Binder substitutions against a Deinococcus sensory transduction regulator

Our target is a sensory transduction regulator from Deinococcus, or possibly one domain of it. Its site consists mostly of strands, with hydrophobic side chains among charged, largely acidic ones.

The target sequence: MKETMHPLVKELIEKLGALDIEAAYEEEVLFAVIRGGASLPDDGLELALSPLELGPRALAVRAQHFLPLPEEEVPDLETLRQRLEEVRDECVFARSVVFREESDEDEGFVLLTDASFLLSDLRPAQIQLLLTGLTLFAEEVLLTIGTLLGAEEDISTKEKN

Our starting minibinder, 63 residues long: SLEEILQHPTFQEFVKRKARLSRKLKKKEREGDDSDEGKRRIRRLKQQIYFVKFQMKEFIAAN

Predicted starting complex, target first:
Amino acid sequence: MKETMHPLVKELIEKLGALDIEAAYEEEVLFAVIRGGASLPDDGLELALSPLELGPRALAVRAQHFLPLPEEEVPDLETLRQRLEEVRDECVFARSVVFREESDEDEGFVLLTDASFLLSDLRPAQIQLLLTGLTLFAEEVLLTIGTLLGAEEDISTKEKN
Amino acid sequence: SLEEILQHPTFQEFVKRKARLSRKLKKKEREGDDSDEGKRRIRRLKQQIYFVKFQMKEFIAAN
């Protein structure tokens, strides 16, 4: 079967690389570490980017972050849903959902945070706009996590300890 | 119906992809590579499996 990378995806990887963002492409997903946001840690945040072809010169890029939430470390489902609703009002790009993991392993929940970006071509201005959006999205991922896990305390205080 | 959803070619491709990723994950876990690269590969496989599971849930909900 075809394993050839689509030319637009290859071009996206090359252009991200020119900006020192190396993307690892595995099983049709780009893994990239986003750095530089005001609230991002120095080593950044890894995002999963799922490109979808829309046409000869058009892509949709779905940015995603999954965080497993062990059941013993999270509030009950109603409290969790309430906190998700609160954070949605503060996010420009990110949408979040929590679903129960039903694997054969012991589980709890998984937090999915995602956003989609449209690229009508891959000109430098479009790539820069994508990076700006991904950076803000990464910050919103951390805000979402902090709101869900740190409702009784500040995330900054938790990280300093 | 649920039977028609489960037999849909799109859903079946998600099932096959999930199965392939799960086999890769179990293989990597058996190798026991505790290096940073080994841990990163396992993390990424888990992320991909979560994504496929979510796509399957979305497909069921949409149909």
């Amino acid at each position: 079967m075809k394993e050839t990378m689509h030319p637009l995806v290859k071009e996206l990887i090359e252009k991200l690389g020119a900006l020192d963002i190396e993307a690892a492409y595995e099983e049709e997903v780009l893994f990239a570490v986003i750095r530089g946001g005001a609230s991002l840690p120095d080593d950044g945040l890894e995002l999963a980017l799922s490109p979808l072809e829309l046409g000869p010169r058009a892509l949709a890029v779905r940015a995603q972050h999954f965080l497993p939430l062990p059941e013993e470390e999270v509030p009950d489902l109603e409290t969790l849903r309430q906190r998700l609703e609160e954070v949605r009002d503060e996010c420009v790009f990110a949408r979040s959902v929590v679903f129960r993991e039903e694997s054969d392993e012991d589980e709890g929940f998984v937090l999915l945070t995602d956003a989609s970006f449209l690229l009508s071509d891959l000109r430098p201005a479009q790539i820069q706009l994508l990076l700006t959006g991904l950076t803000l999205f990464a910050e919103e991922v951390l805000l979402t996590i902090g709101t869900l896990l740190g409702a009784e305390e500040d995330i900054s205080t938790k990280e300093k300890n | 119906s649920l039977e028609e959803i489960l037999q849909h070619p799109t859903f079946q491709e998600f099932v096959k992809r999930k199965a392939r990723l799960s086999r890769k994950l179990k293989k990597k876990e058996r190798e026991g590579d505790d290096s940073d690269e080994g841990k990163r590969r396992i993390r990424r496989l888990k992320q991909q499996i979560y994504f496929v599971k979510f796509q399957m849930k979305e497909f069921i909900a949409a149909n």

Every structure here, and every gain, loss or tie, is computed rather than measured. The binder lays its third helix across target F31, F66 and F99, while its second meets the loop at target E27. Each step makes substitutions in the parent sequence, the best binder so far, and is judged against it.

We begin by changing the binder with R44M, and what follows is enhanced predicted binding. This third-helix arginine trades salt bridges with target E26 and E46 for methionine packing against target A32 and E46, keeping contact with F31. The pose shifts and other salt bridges rearrange, so the benefit may not be local. R44M carries forward.

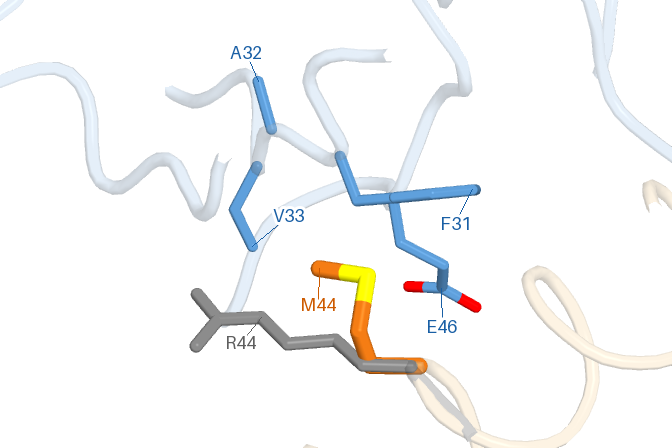
R44M near target F31, A32 and E46, with the old binder overlaid on the new pose, the old side chain gray, the new orange and the target blue. Each close-up shows one of several predicted models, with close polar atoms joined by dashes; the discussion ignores those that don't recur across predictions.

As for F51M, the binder ends up binding worse in the prediction. Midway along the third helix, methionine keeps phenylalanine's contacts with target V29, A48 and F66 but misses F31, probably leaving this hydrophobic patch less well covered.

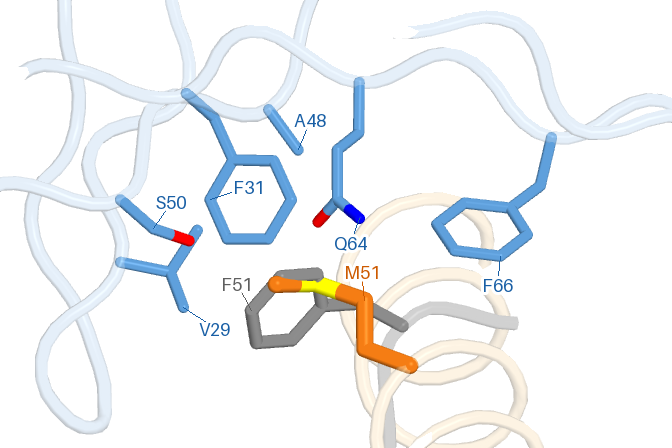
F51M among target V29, F31, A48 and F66.

It would seem that Q48V+F51M leaves predicted affinity higher. Glutamine touches only target F31, whereas valine reaches E27 and V29 too, in a shifted pose. Since F51M alone hurts, valine makes the difference here, perhaps by covering the patch that methionine partly vacates. Both enter the parent sequence.

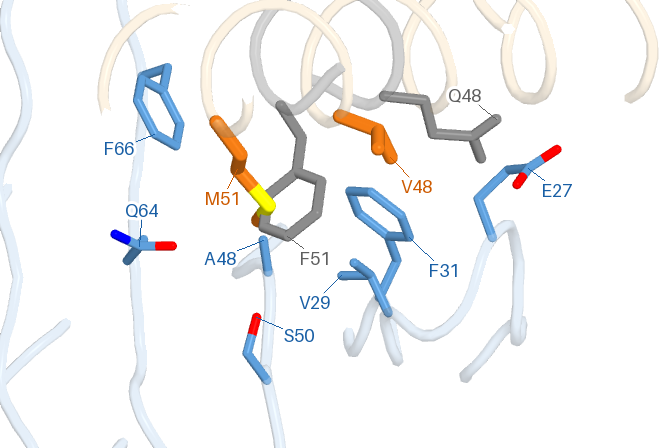
Q48V+F51M with target E27, V29, F31 and F66.

If the binder undergoes Q47F+Y50R, the complex is expected to form less readily. Phenylalanine adds packing but cannot make glutamine's hydrogen bond to the target F66 backbone. One turn along, arginine pairs with target E101, but binder K53 loses that same partner.

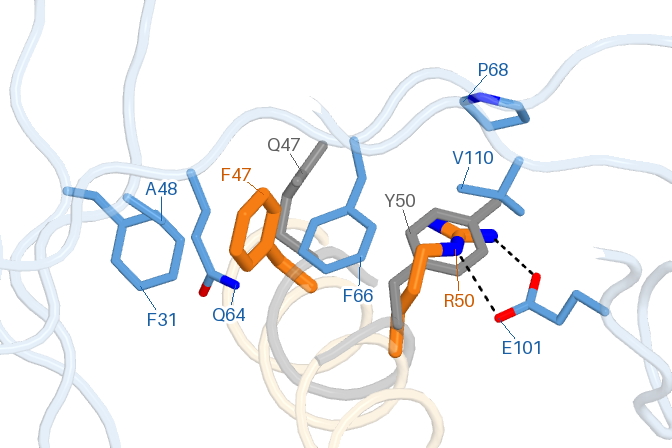
Q47F+Y50R beside target F31, F66 and E101.

Now look at M51L, where the predicted call is reduced binding. Methionine touches target V29, A48 and F66, and leucine only F66. The shorter, branched chain apparently lacks the reach.

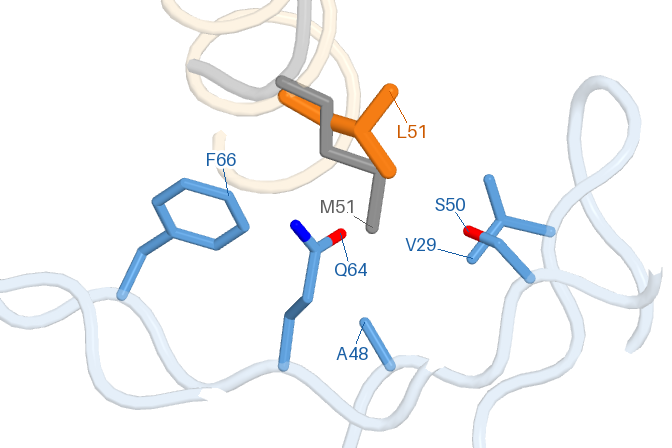
M51L facing target V29, A48 and F66.

Here is the call for K24R: modelled binding is about flat. Either side chain bridges from the second helix to target E26 and E27, so the shared positive charge may matter more than arginine's extra packing. We keep lysine.

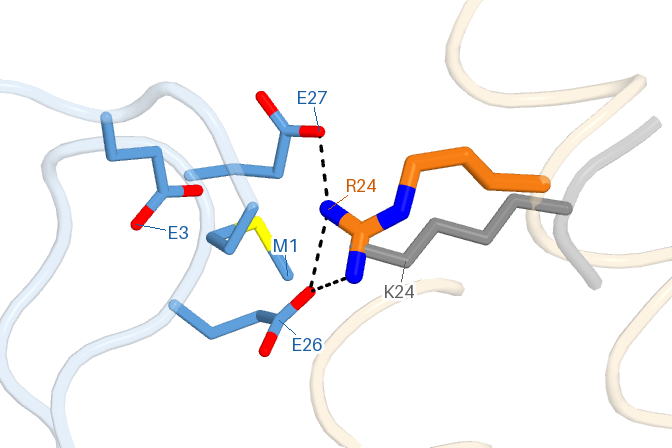
K24R alongside target E26 and E27.

The binder is changed by M44V+K57H, and the computed result is impairment. Valine retains target E26 and F31 but loses A24. Late in the third helix, histidine only grazes target F99, where lysine rests against it and hydrogen-bonds to the target R100 backbone. Either loss could be responsible.

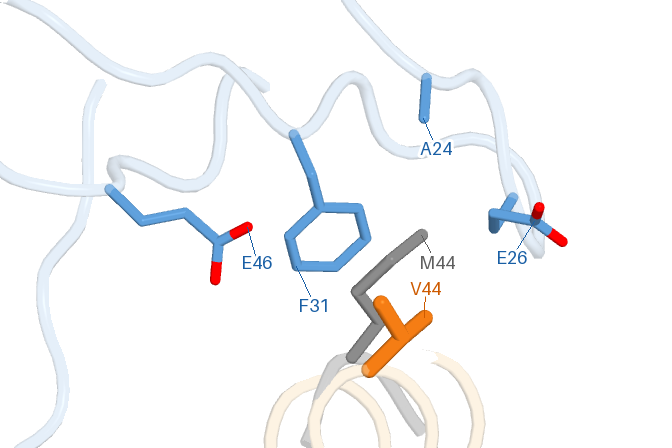
M44V near target A24, E26 and F31.

As for R41H+Q47Y, predicted binding ends up weaker. Early in the third helix, histidine replaces a salt bridge to target E26 with a hydrogen bond and packing. Tyrosine preserves the bond to the target F66 backbone. Lost charge or added bulk might be the cost, but we cannot separate them.

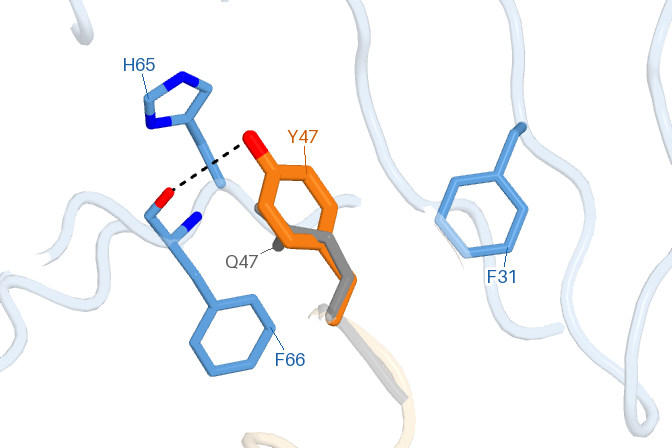
Q47Y with target F31, H65 and F66.

It would seem that E58K leaves computed affinity much lower. Glutamate, near the third helix's end, only brushes target R62, but lysine puts a positive charge beside that arginine. Repulsion is the likely reason, and it needs no tight contact to act.

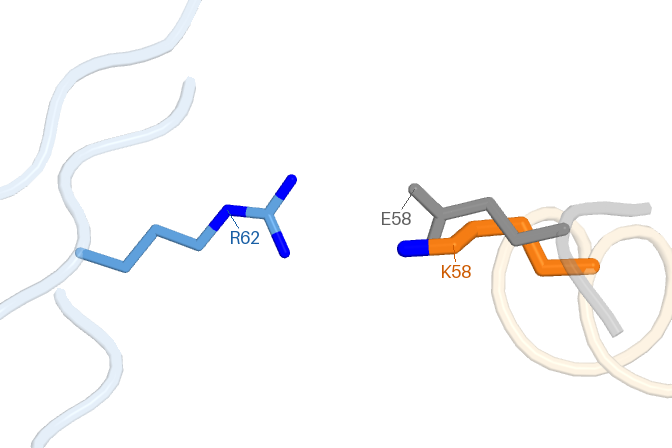
E58K opposite target R62.

If the binder undergoes Q47L, the complex is predicted to form far less readily. Leucine still lies against target F31, but its nonpolar side chain cannot hydrogen-bond to the target F66 backbone. With only one substitution involved, this suggests the bond matters, although binder K24 also loses its bridge to target E26.

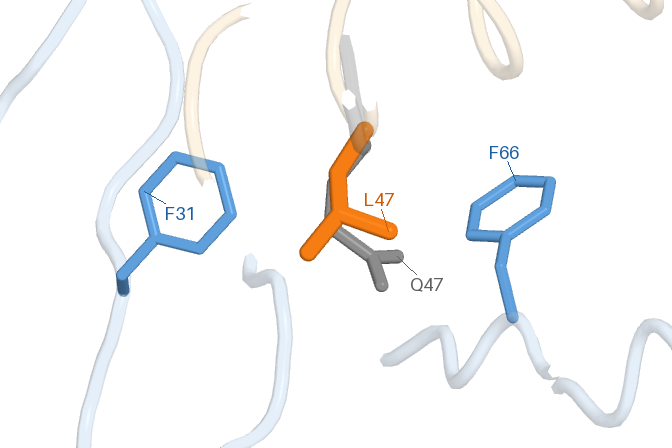
Q47L beside target F31 and F66.

Turning to R40S+M44S, the prediction is reduced binding. Serine 40 gives up arginine's salt bridges to target E22 and E46 and finds no lasting partner, while serine 44 loses target A24. Both are probably too short to replace what they remove.

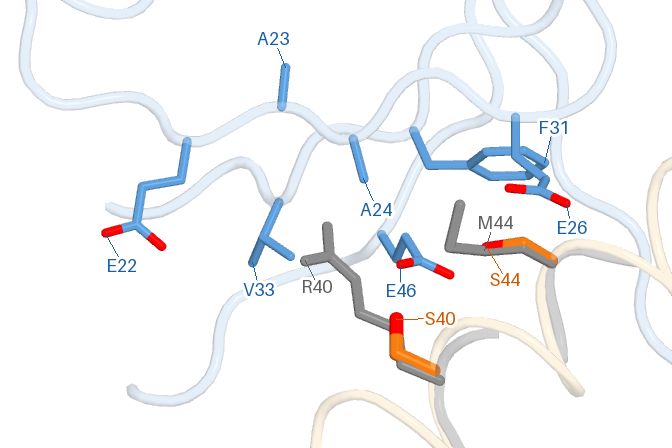
R40S+M44S near target E22, A24, E26 and E46.

Here is the call for K24I+Y50N: predicted binding is sharply down. The pair removes a lysine bridging target E26 and E27 and a ring resting on target F66, E101 and V110. The variant cannot be placed reliably, so its new contacts are unknown.

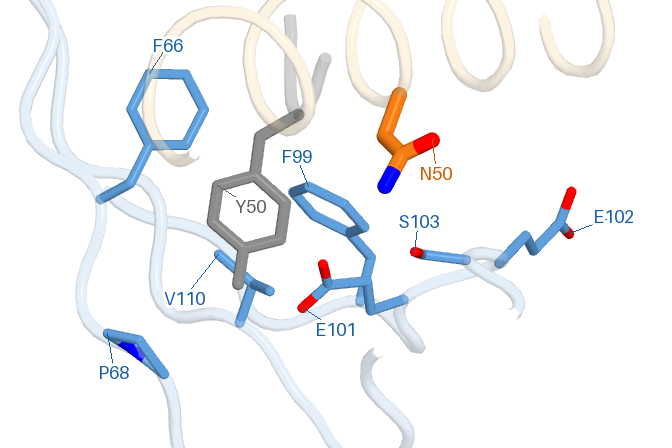
Y50N with target F66, E101 and V110.

Changing the binder by E58R brings a predicted impairment. Like lysine, arginine replaces the glutamate near target R62 with a positive charge. The penalty is smaller, but both results fit repulsion.

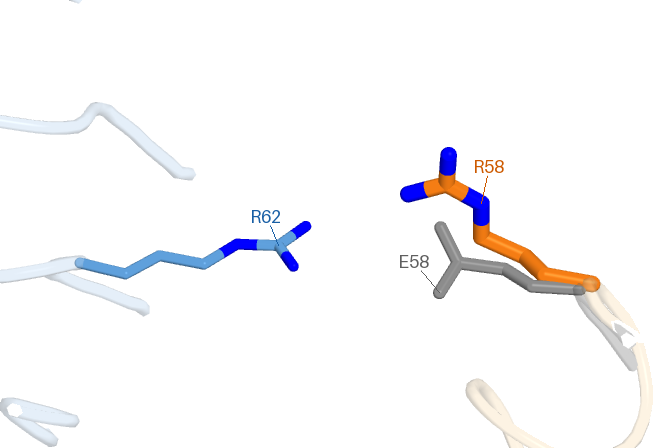
E58R facing target R62.

As for R20H+M44R, the modelled binder ends up binding better. On the second helix, histidine gives up a salt bridge to target E27 and makes no stable contact. Arginine returns to position 44, keeping target F31 and bridging E26 and E46, a sensible fit for a long, charged chain. Methionine wins our first step, so the preference may depend on the pose and on the changes at binder positions 20, 48 and 51. Neither substitution is isolated here, and both join the parent sequence.

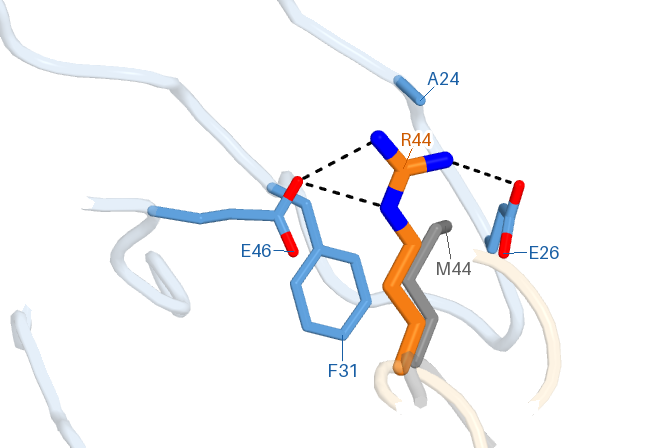
M44R among target E26, F31 and E46.

It would seem that L21K+R44Y leaves expected affinity far lower. We remove a second-helix leucine that leans on target E27, along with the arginine bridging target E26 and E46. No trustworthy pose emerges to show what the replacements do.

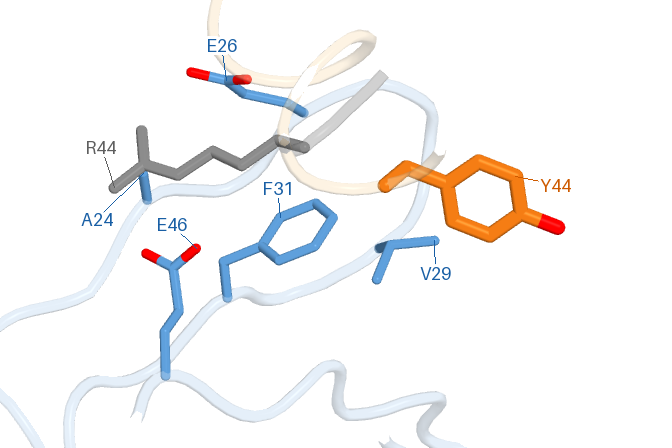
R44Y, overlaid on the earlier design's pose, near target E26, F31 and E46.

With L21I+Y50R, the complex is predicted to form less readily. Isoleucine keeps leucine's contact with target E27. Arginine gains a salt bridge to target E101 but loses tyrosine's contact with P68. Other contacts come and go, leaving no clear explanation.

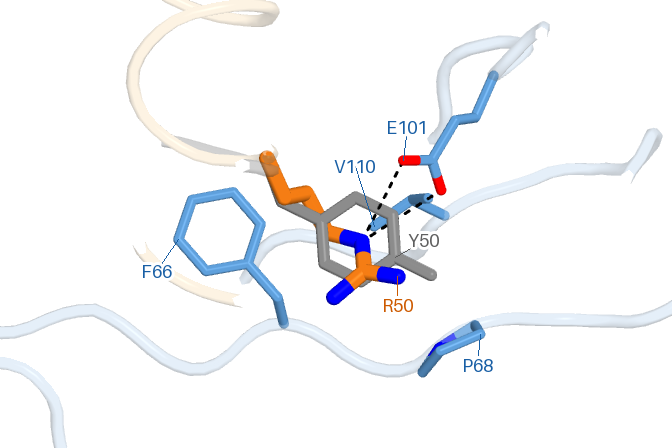
Y50R beside target F66, P68, E101 and V110.

Look next at Q47L+F54R, predicted to reduce binding greatly. Leucine again loses the bond to the target F66 backbone. Arginine brings charge to phenylalanine's hydrophobic patch, keeping target F99 and L112 but losing V97. Q47L alone is already very costly, so arginine's share is uncertain.

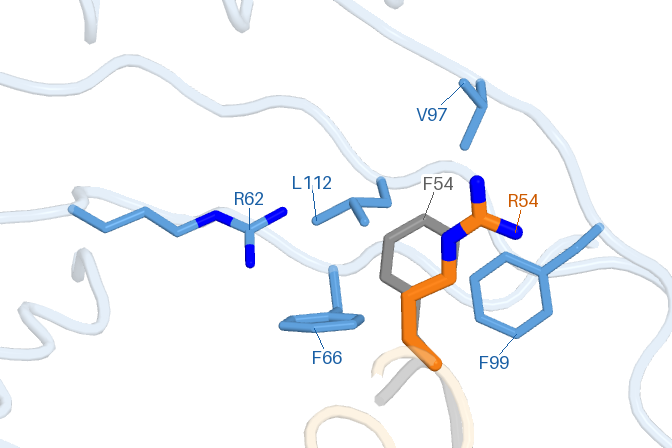
F54R among target V97, F99 and L112.

Here is the call for Q47L+V48M: computed binding is steeply down. Methionine keeps valine's partners, target E27, V29 and F31, while leucine loses both packing and hydrogen bonding with target F66. That points toward Q47L again, without clearing methionine.

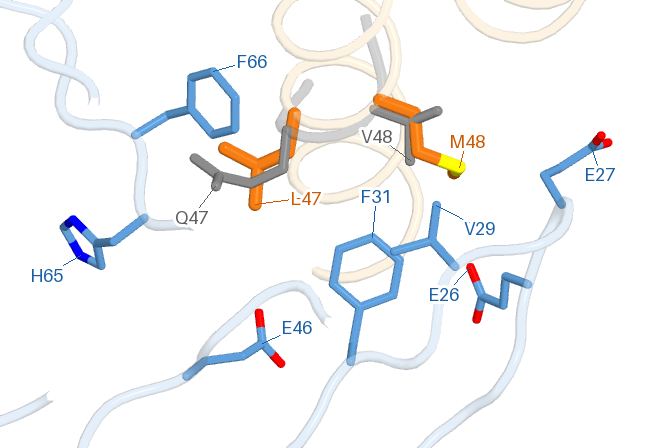
Q47L+V48M with target E27, V29, F31 and F66.

The best design overall carries R20H+Q48V+F51M, with position 44 back at arginine. Its interface is confidently modelled, and its predicted binding is far better than the start's.

Its sequence: SLEEILQHPTFQEFVKRKAHLSRKLKKKEREGDDSDEGKRRIRRLKQVIYMVKFQMKEFIAAN

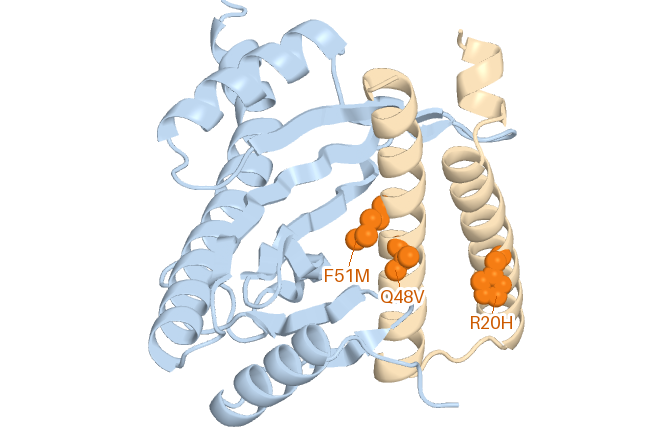
The final complex, with the target pale blue, the binder pale orange and the side chains changed by R20H+Q48V+F51M as orange spheres.

So what does this target want? The predictions favor a third helix with a hydrophobic face: binder V48 and M51 together around target V29, binder Y50 against target F66 and V110, and binder F54 over target V97, F99 and L112. Within that face they favor glutamine at 47, hydrogen-bonded to the target backbone.

Around it, they favor complementary charges. Binder K24, R41, R43 and R44 meet target E26, E27 and E46, binder K53 meets target E101, and binder E58 answers target R62. Position 44 appears to suit a long, flexible chain, arginine or methionine according to context. The clearest things to avoid are leucine at binder 47 or 51 and a positive charge at 58. More tentatively, since the evidence comes from paired substitutions, the predictions discourage shortening residue 44 or giving up the aromatic rings at 50 and 54.